Biochemist: How does a small helical protein grip a surface where greasy leucine and isoleucine side chains lie beside serine hydroxyls and exposed backbone? Our target is a gammaproteobacterial dTTP/UTP pyrophosphatase, paired with an 83-residue minibinder.

Target: MKRLAFVLASASPRRRELLSGIGLAFDIDKPDIEESPFRGETASDYVRRLAGEKARTVLQRQSNRLILAADTTVVIDGDILEKPNSKDEGVEMLQRLSGTRHQVMTGVSIINDDRESSFVSTSYVIFRALAEDEILWYWNTGEPRDKAGGYGLQGAGGAFIEAINGSYSNVIGLPLAETVSLLRSFGVKVMQNS

Starting binder: MKTYEELFEEFREALLEIVQEGETVEEMKEKVQEELAETLEELEELAEERGGEEGAPEKAKRFEFRVITYFQMIMEVIPALNN

This is the structural model for those sequences.
Amino acid sequence: MKRLAFVLASASPRRRELLSGIGLAFDIDKPDIEESPFRGETASDYVRRLAGEKARTVLQRQSNRLILAADTTVVIDGDILEKPNSKDEGVEMLQRLSGTRHQVMTGVSIINDDRESSFVSTSYVIFRALAEDEILWYWNTGEPRDKAGGYGLQGAGGAFIEAINGSYSNVIGLPLAETVSLLRSFGVKVMQNS
Amino acid sequence: MKTYEELFEEFREALLEIVQEGETVEEMKEKVQEELAETLEELEELAEERGGEEGAPEKAKRFEFRVITYFQMIMEVIPALNN
Repeated sequence: MKRLAFVLASASPRRRELLSGIGLAFDIDKPDIEESPFRGETASDYVRRLAGEKARTVLQRQSNRLILAADTTVVIDGDILEKPNSKDEGVEMLQRLSGTRHQVMTGVSIINDDRESSFVSTSYVIFRALAEDEILWYWNTGEPRDKAGGYGLQGAGGAFIEAINGSYSNVIGLPLAETVSLLRSFGVKVMQNS
Repeated sequence: MKTYEELFEEFREALLEIVQEGETVEEMKEKVQEELAETLEELEELAEERGGEEGAPEKAKRFEFRVITYFQMIMEVIPALNN
């Protein structure tokens, strides 16, 4: 059996596309962990903790492998916006993000049997003002349902974004520059002829 | 007539090759920017050929966004490849 250079501990199609888009090949092993913030936990601590838990969980069954995990959330006024549980919640999230600035934070963890490294990447996103009818239209596309903050950059939600200060790949779900640097520090060849 | 998806895949393959074979960050960035300019010109030509189709301007703008977003992602990664 041919083992690829690392295991992605995520089922996210967006993270698979980002990594494949820069020519990486990897195995996938989805962790099953509790994903809720602790009382008083900052968004930064939350995403770093979840990325670490996902990576460690997968390593337990994938020993002698390099594991990459990540967790992404949307933050406004210090509040963590998870995936919406209903139409009303999704619409409320978009109304809150409308015409203002918020943060997208991703925790990334890379681990093998010998060492663990992690970081948090933060980007700022500015939405233009959104009309009520376009918010309702957007909810009905189905795009918001599986995304923190109720929107995604790569689809119809990209039309809401006035500006990004930071990393586009982080806003999608995985900060590629920092992730590539860290993978290389673990010996992974990235975008190289052998 | 080439499709938008075929144009994107050509662009993606070209950028990956530039980065894989590039020697310096500056050289890679310059070549990737040149490839973007060429791809955007071809996109404009495809959009003109399809201009009579319903929804054509919106399709072209969405595809342009996809091309620019991928370009931005590659530009973000290039400095991280510097040894």

Structural biologist: It has to cover the nonpolar surface while giving buried polar groups hydrogen-bond partners. The starting design, our first incumbent, does this mainly through helix 3, with help from helix 1. All structures and binding effects here are model predictions, and experiments might disagree.

Biochemist: How would you tag the binder mutant Q20R+A80G: better, worse or tie?

Structural biologist: Worse, by prediction. Arg20 in helix 1 touches target Met191 just as glutamine does. In helix 3, Gly80 keeps the backbone hydrogen bond to target Arg184 but lacks the methyl that rests on target Ala177 and Val180. That loss, or glycine's flexibility, may contribute.

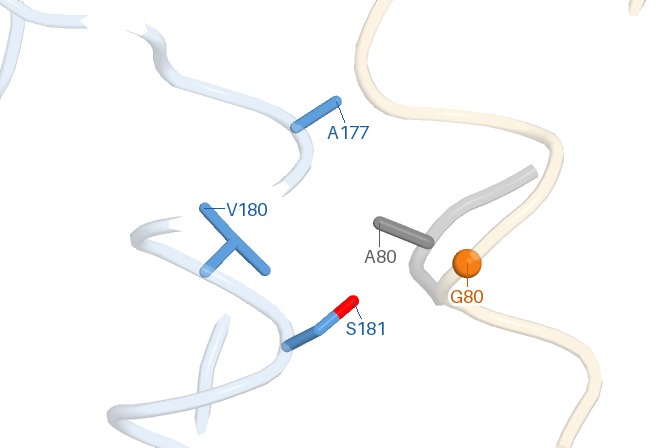
A80G is shown near target Ala177 and Val180, with the old side chain gray, the new orange and target residues blue. Here and below, any dashes link polar atoms that lie close in one sampled model; the text follows the consensus of the predictions, so the two can differ.

Biochemist: What affinity change is expected for Y70K+M73I+E76K?

Structural biologist: A large decrease. In the incumbent's helix 3, Tyr70 hydrogen-bonds to target Gly21, Met73 covers target Leu18 and Leu176, and Glu76 bonds to target Ser167, Ser169 and the Tyr168 backbone. The mutant cannot be placed reliably, so its contacts are unknown.

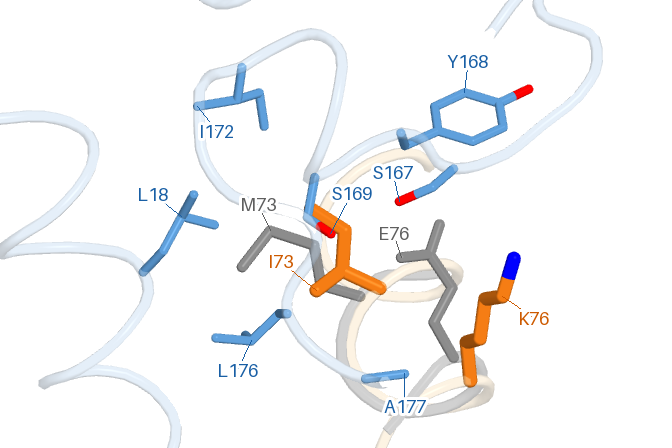
M73I and E76K are shown with target Leu18, Ser167, Tyr168, Ser169 and Leu176.

Biochemist: Does R12M+M73Q+P79A retain less affinity than the incumbent?

Structural biologist: Yes, far less, as modelled. Binder Met12 and Ala79 make no lasting contact. Gln73 still lies against target Leu18 and Leu176, where a polar amide probably suits less well than methionine. Binder Leu81 also loses target Val190 and Met191.

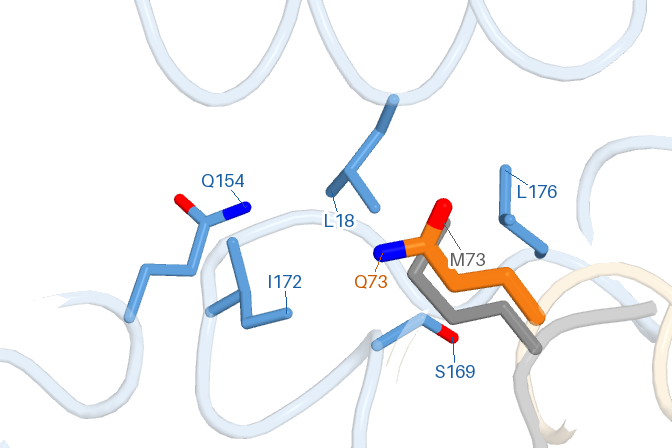
M73Q is shown with target Leu18, Ile172 and Leu176.

Biochemist: For deciding what to keep, should E35F+Q72K bind worse?

Structural biologist: No, it is predicted to bind better, and becomes the incumbent. Lys72 in helix 3 keeps glutamine's packing against target Tyr168 and adds a hydrogen bond to it. Position 35 in helix 2 makes no stable contact either way, though the two effects cannot be separated.

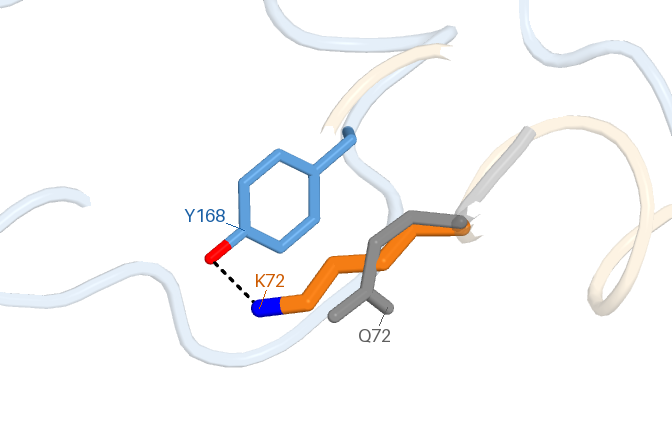
Q72K is shown beside target Tyr168.

Biochemist: Is binding lower or higher after R12Q+T69V?

Structural biologist: Higher, as computed, so both carry forward. In helix 3, Thr69 grazes target Ile172, while Val69 also brushes target Tyr168; replacing a hydroxyl with a methyl may suit those neighbours. Binder residue 12 stays peripheral and Lys72 loses its hydrogen bond, so the contacts don't clearly explain the gain.

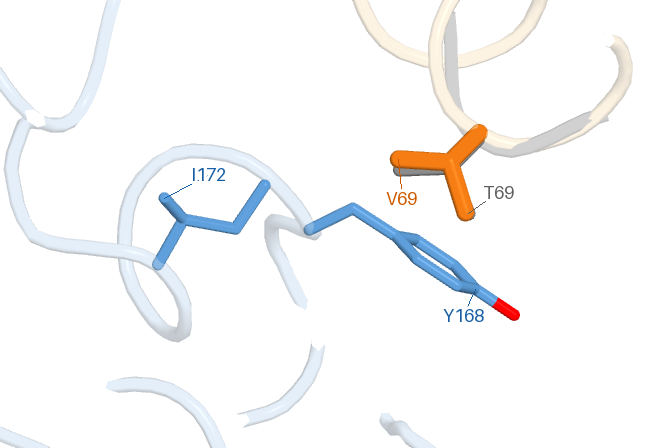
T69V is shown with target Tyr168 and Ile172.

Biochemist: Better, worse or tie for K72M+V77L?

Structural biologist: Far worse, by prediction. Met72 still leans on target Tyr168. Leu77 extends valine's contact with target Leu176 to Ile22, Ala177 and Val180, but binder Glu76 and Ala80 lose hydrogen bonds to target Ser169 and Arg184, respectively. The extra bulk may displace helix 3.

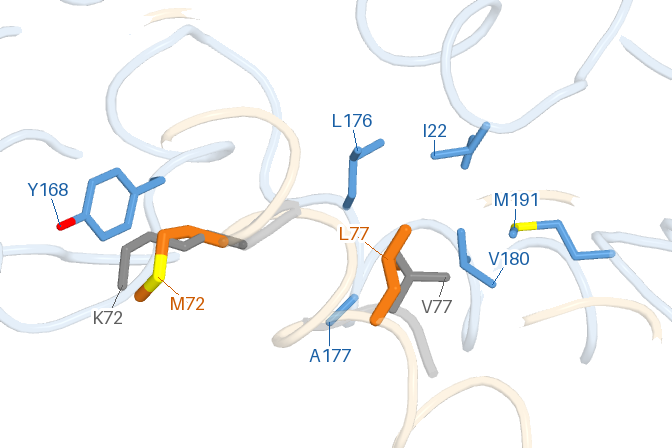
V77L and K72M are shown with target Ile22, Tyr168, Leu176 and Val180.

Biochemist: What change in affinity do you expect from L16I+P57A+M73V?

Structural biologist: A predicted increase, making this the incumbent. Ile16 in helix 1 keeps target Ile22 and adds Met191. Val73 keeps target Leu18, trading Gly21 and Leu176 for Ser169, while binder Ala57 has no regular partner. Binder Arg62 and Glu76 gain packing against target Ala156 and Tyr168, respectively. Perhaps the shorter valine lets helix 3 settle, but no substitution is isolated.

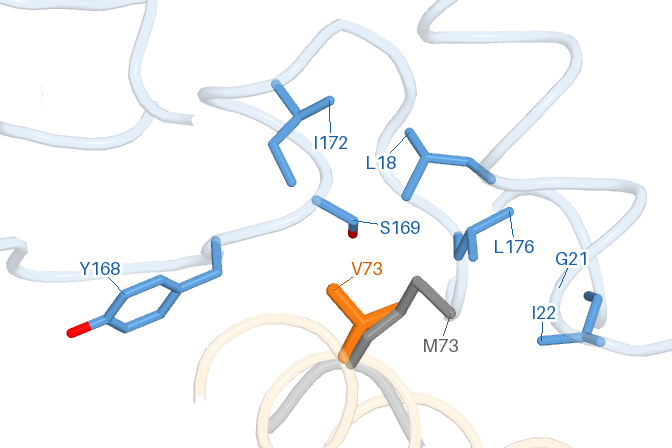
M73V is shown with target Leu18, Gly21, Ser169 and Leu176.

Biochemist: Does L15F+Q20D hold less affinity than the incumbent?

Structural biologist: Yes, less, as modelled. Leu15 in helix 1 only skims target Met191, whereas Phe15 presses against it and Ile22. Asp20 keeps a backbone hydrogen bond to target Asn193 but loses Met191, plausibly because a short, charged side chain covers methionine poorly.

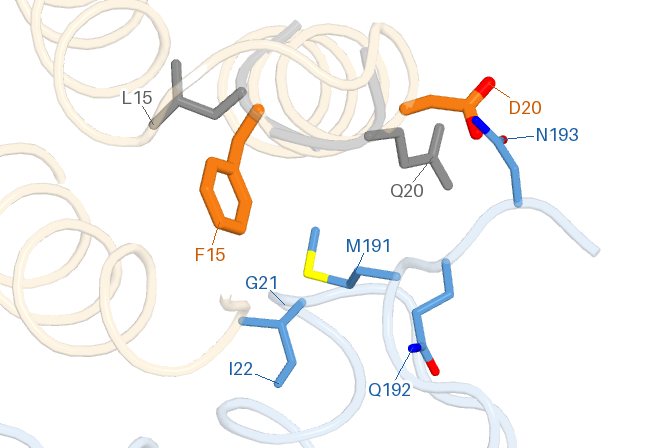
Q20D and L15F are shown with target Ile22, Met191 and Asn193.

Biochemist: Should E21Q+N83Y bind worse than the design we are keeping?

Structural biologist: No, predicted binding is about the same, and the incumbent stays. Before and after, binder residue 21 in helix 1 only grazes target Asn193, and terminal residue 83 only grazes target Arg184. Neither seems engaged enough to matter.

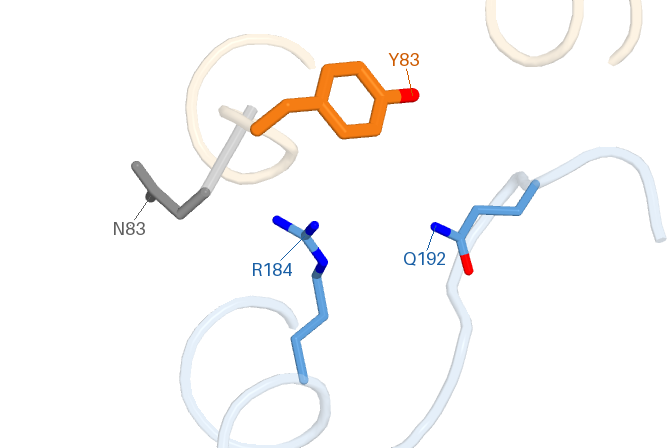
N83Y is shown near target Arg184 and Gln192, with the old binder laid onto the new pose.

Biochemist: Does K72Q+V73M leave binding lower or higher?

Structural biologist: Lower, as computed. Both restore starting residues. Gln72 still meets target Tyr168, and Met73 regains target Leu176 in place of Ser169. Binder Ile16, Arg62 and Glu76 each lose some packing, suggesting that lysine and valine together seat the binder better.

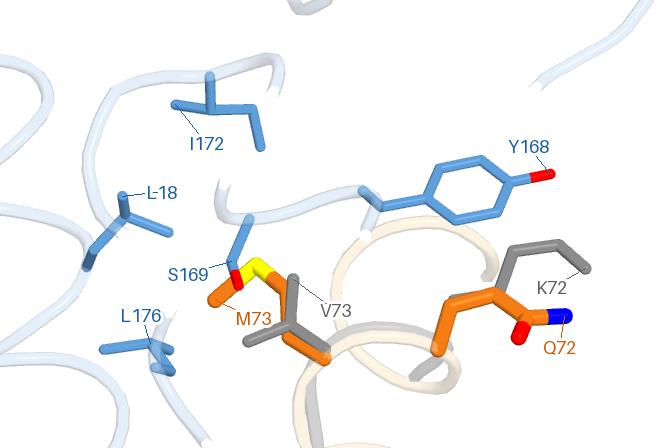
V73M and K72Q are shown with target Leu18, Tyr168, Ser169 and Leu176.

Biochemist: Which tag fits R62I+A80N: better, worse or tie?

Structural biologist: Worse, by prediction. Arg62 in helix 3 hydrogen-bonds to the backbone of target Gly155 and touches Ala156; isoleucine does neither. Asn80 adds hydrogen bonds to target Ser181 and the Ala177 backbone, which may not repay that loss or the cost of stripping water from its amide.

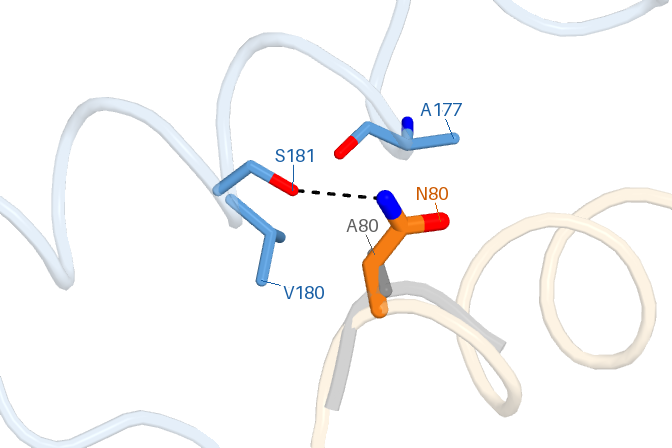
A80N is shown with target Ala177, Val180 and Ser181.

Biochemist: How is affinity expected to change with I16M+V77F?

Structural biologist: It is predicted to fall sharply. Met16 keeps target Ile22 but swaps Met191 for Gly21. Phe77 leaves target Leu176 for Ile22 and Val180. As with leucine, binder position 77 may be overcrowded, though both mutants carry another substitution.

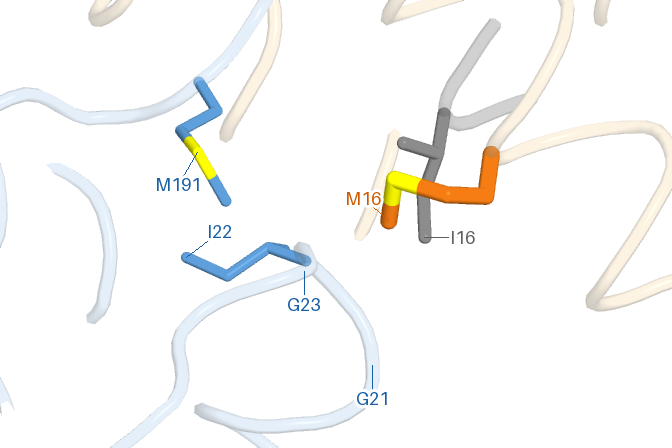
I16M is shown with target Gly21, Ile22 and Met191.

Biochemist: Does Q20E+V69K keep less affinity than the incumbent?

Structural biologist: Yes, far less, as modelled. Glu20 touches target Met191 and Gln192 but loses the backbone bond to Asn193. Lys69 bonds to the backbone of target Gln154 and lies against Tyr168, yet binder Ile16, Arg62 and Phe65 lose packing. Accommodating the new charges may disturb both contacting helices.

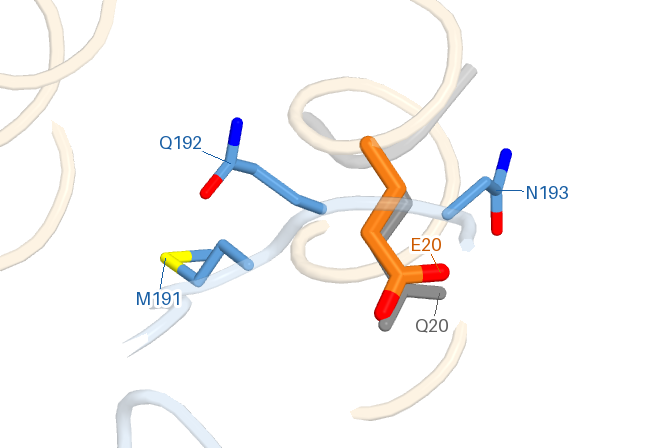
Q20E is shown with target Met191, Gln192 and Asn193.

Biochemist: Should we expect I74A+N82Q to bind worse?

Structural biologist: Yes, the prediction is far worse. Ile74 in helix 3 lightly touches target Gly21, Ile22 and Met191, and alanine loses even that. Binder loop residue 82 remains marginal. Such faint contacts hardly explain the drop; isoleucine might support the binder's own fold.

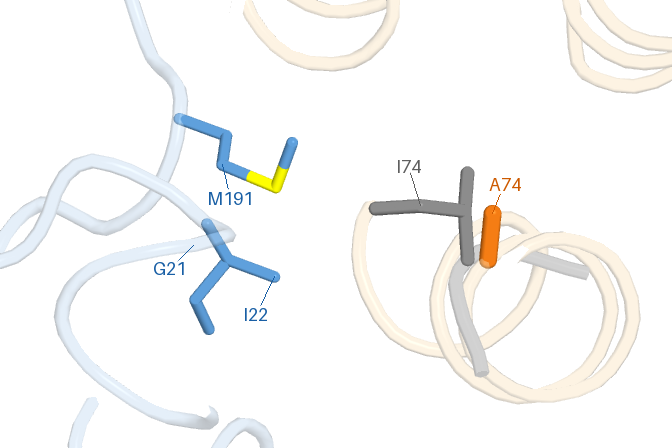
I74A is shown with target Gly21, Ile22 and Met191.

Biochemist: Is binding lower or higher with F65L+E76I?

Structural biologist: Much lower, as computed. Phe65 in helix 3 rests on target Leu153 and Gly158, which leucine scarcely reaches. Ile76 touches target Ala177 but cannot replace glutamate's hydrogen bonds to target Ser167, Ser169 and the Tyr168 backbone, probably leaving those groups poorly satisfied.

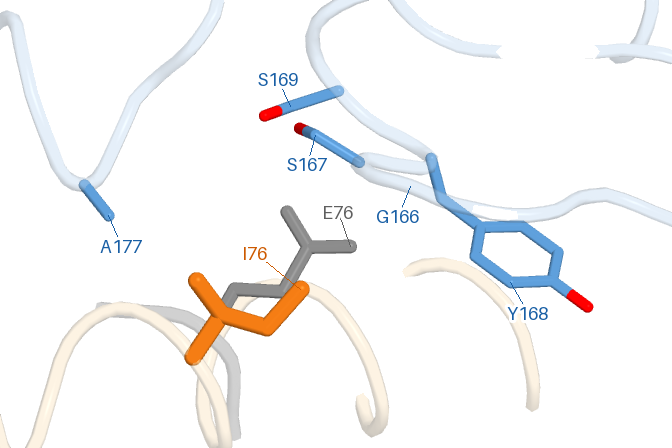
E76I is shown with target Ser167, Tyr168, Ser169 and Ala177.

Biochemist: And Q20D+R62F+E76I: better, worse or tie?

Structural biologist: Far worse, by prediction, with no dependable placement from which to read new contacts. The binder gives up the side chains that hydrogen-bond to target Gly155 and the Ser167 to Ser169 stretch, and shortens the one against Met191. It may be losing several anchors at once.

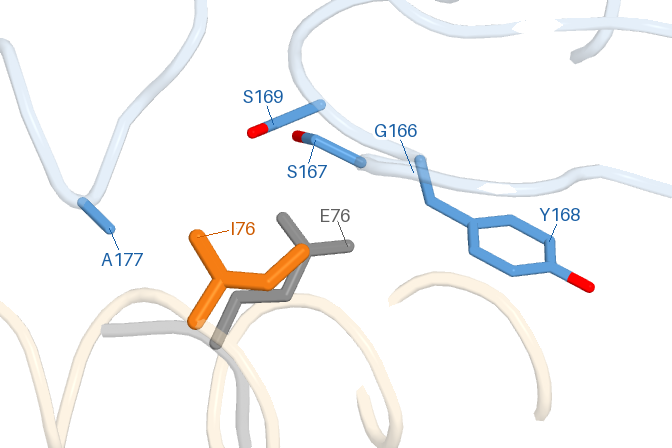
E76I is shown near target Ser167, Tyr168 and Ser169, with the mutant laid onto the earlier design's pose.

Biochemist: Which design comes out best overall?

Structural biologist: The one carrying R12Q+L16I+E35F+P57A+T69V+Q72K+M73V. It is predicted to bind far better than the start, and its interface is modelled with confidence.

Final binder: MKTYEELFEEFQEALIEIVQEGETVEEMKEKVQEFLAETLEELEELAEERGGEEGAAEKAKRFEFRVIVYFKVIMEVIPALNN

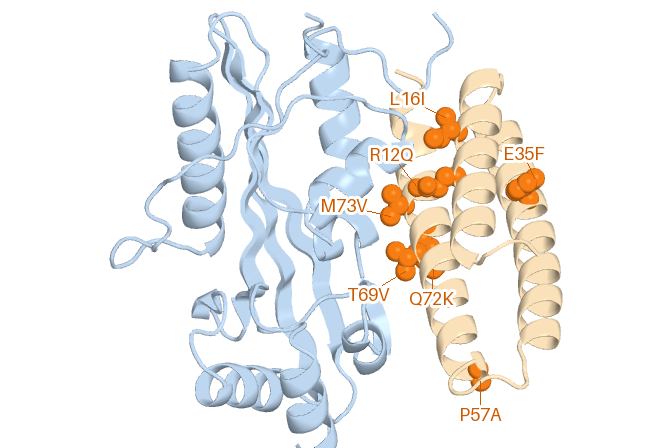
The final complex is shown with the target pale blue, the binder pale orange and side chains that differ from the start as orange spheres.

Biochemist: So what does this target want from a binder?

Structural biologist: The predictions favor compact nonpolar side chains flanked by polar anchors, though grouped substitutions make each preference an inference. On binder helix 3, that means Val73 against target Leu18, Val77 against target Leu176 and Ala80 against target Ala177. They favor Glu76's carboxylate for the target's serines, Arg62's reach to its backbone, Phe65's ring on target Leu153, and Lys72 along target Tyr168, with nonpolar Val69 and Ile74 nearby.

On helix 1, they favor branched Ile16 across target Ile22 and Met191, and neutral Gln20 beside that methionine. Binder Val19, Tyr70 and Leu81 complete the interface.

The predictions argue against extra bulk at binder position 77, a polar residue at 73, charge at 20 or 69, trimming 74 or 80, and above all replacing Glu76. An added contact offers no assurance of improvement when established ones are lost with it.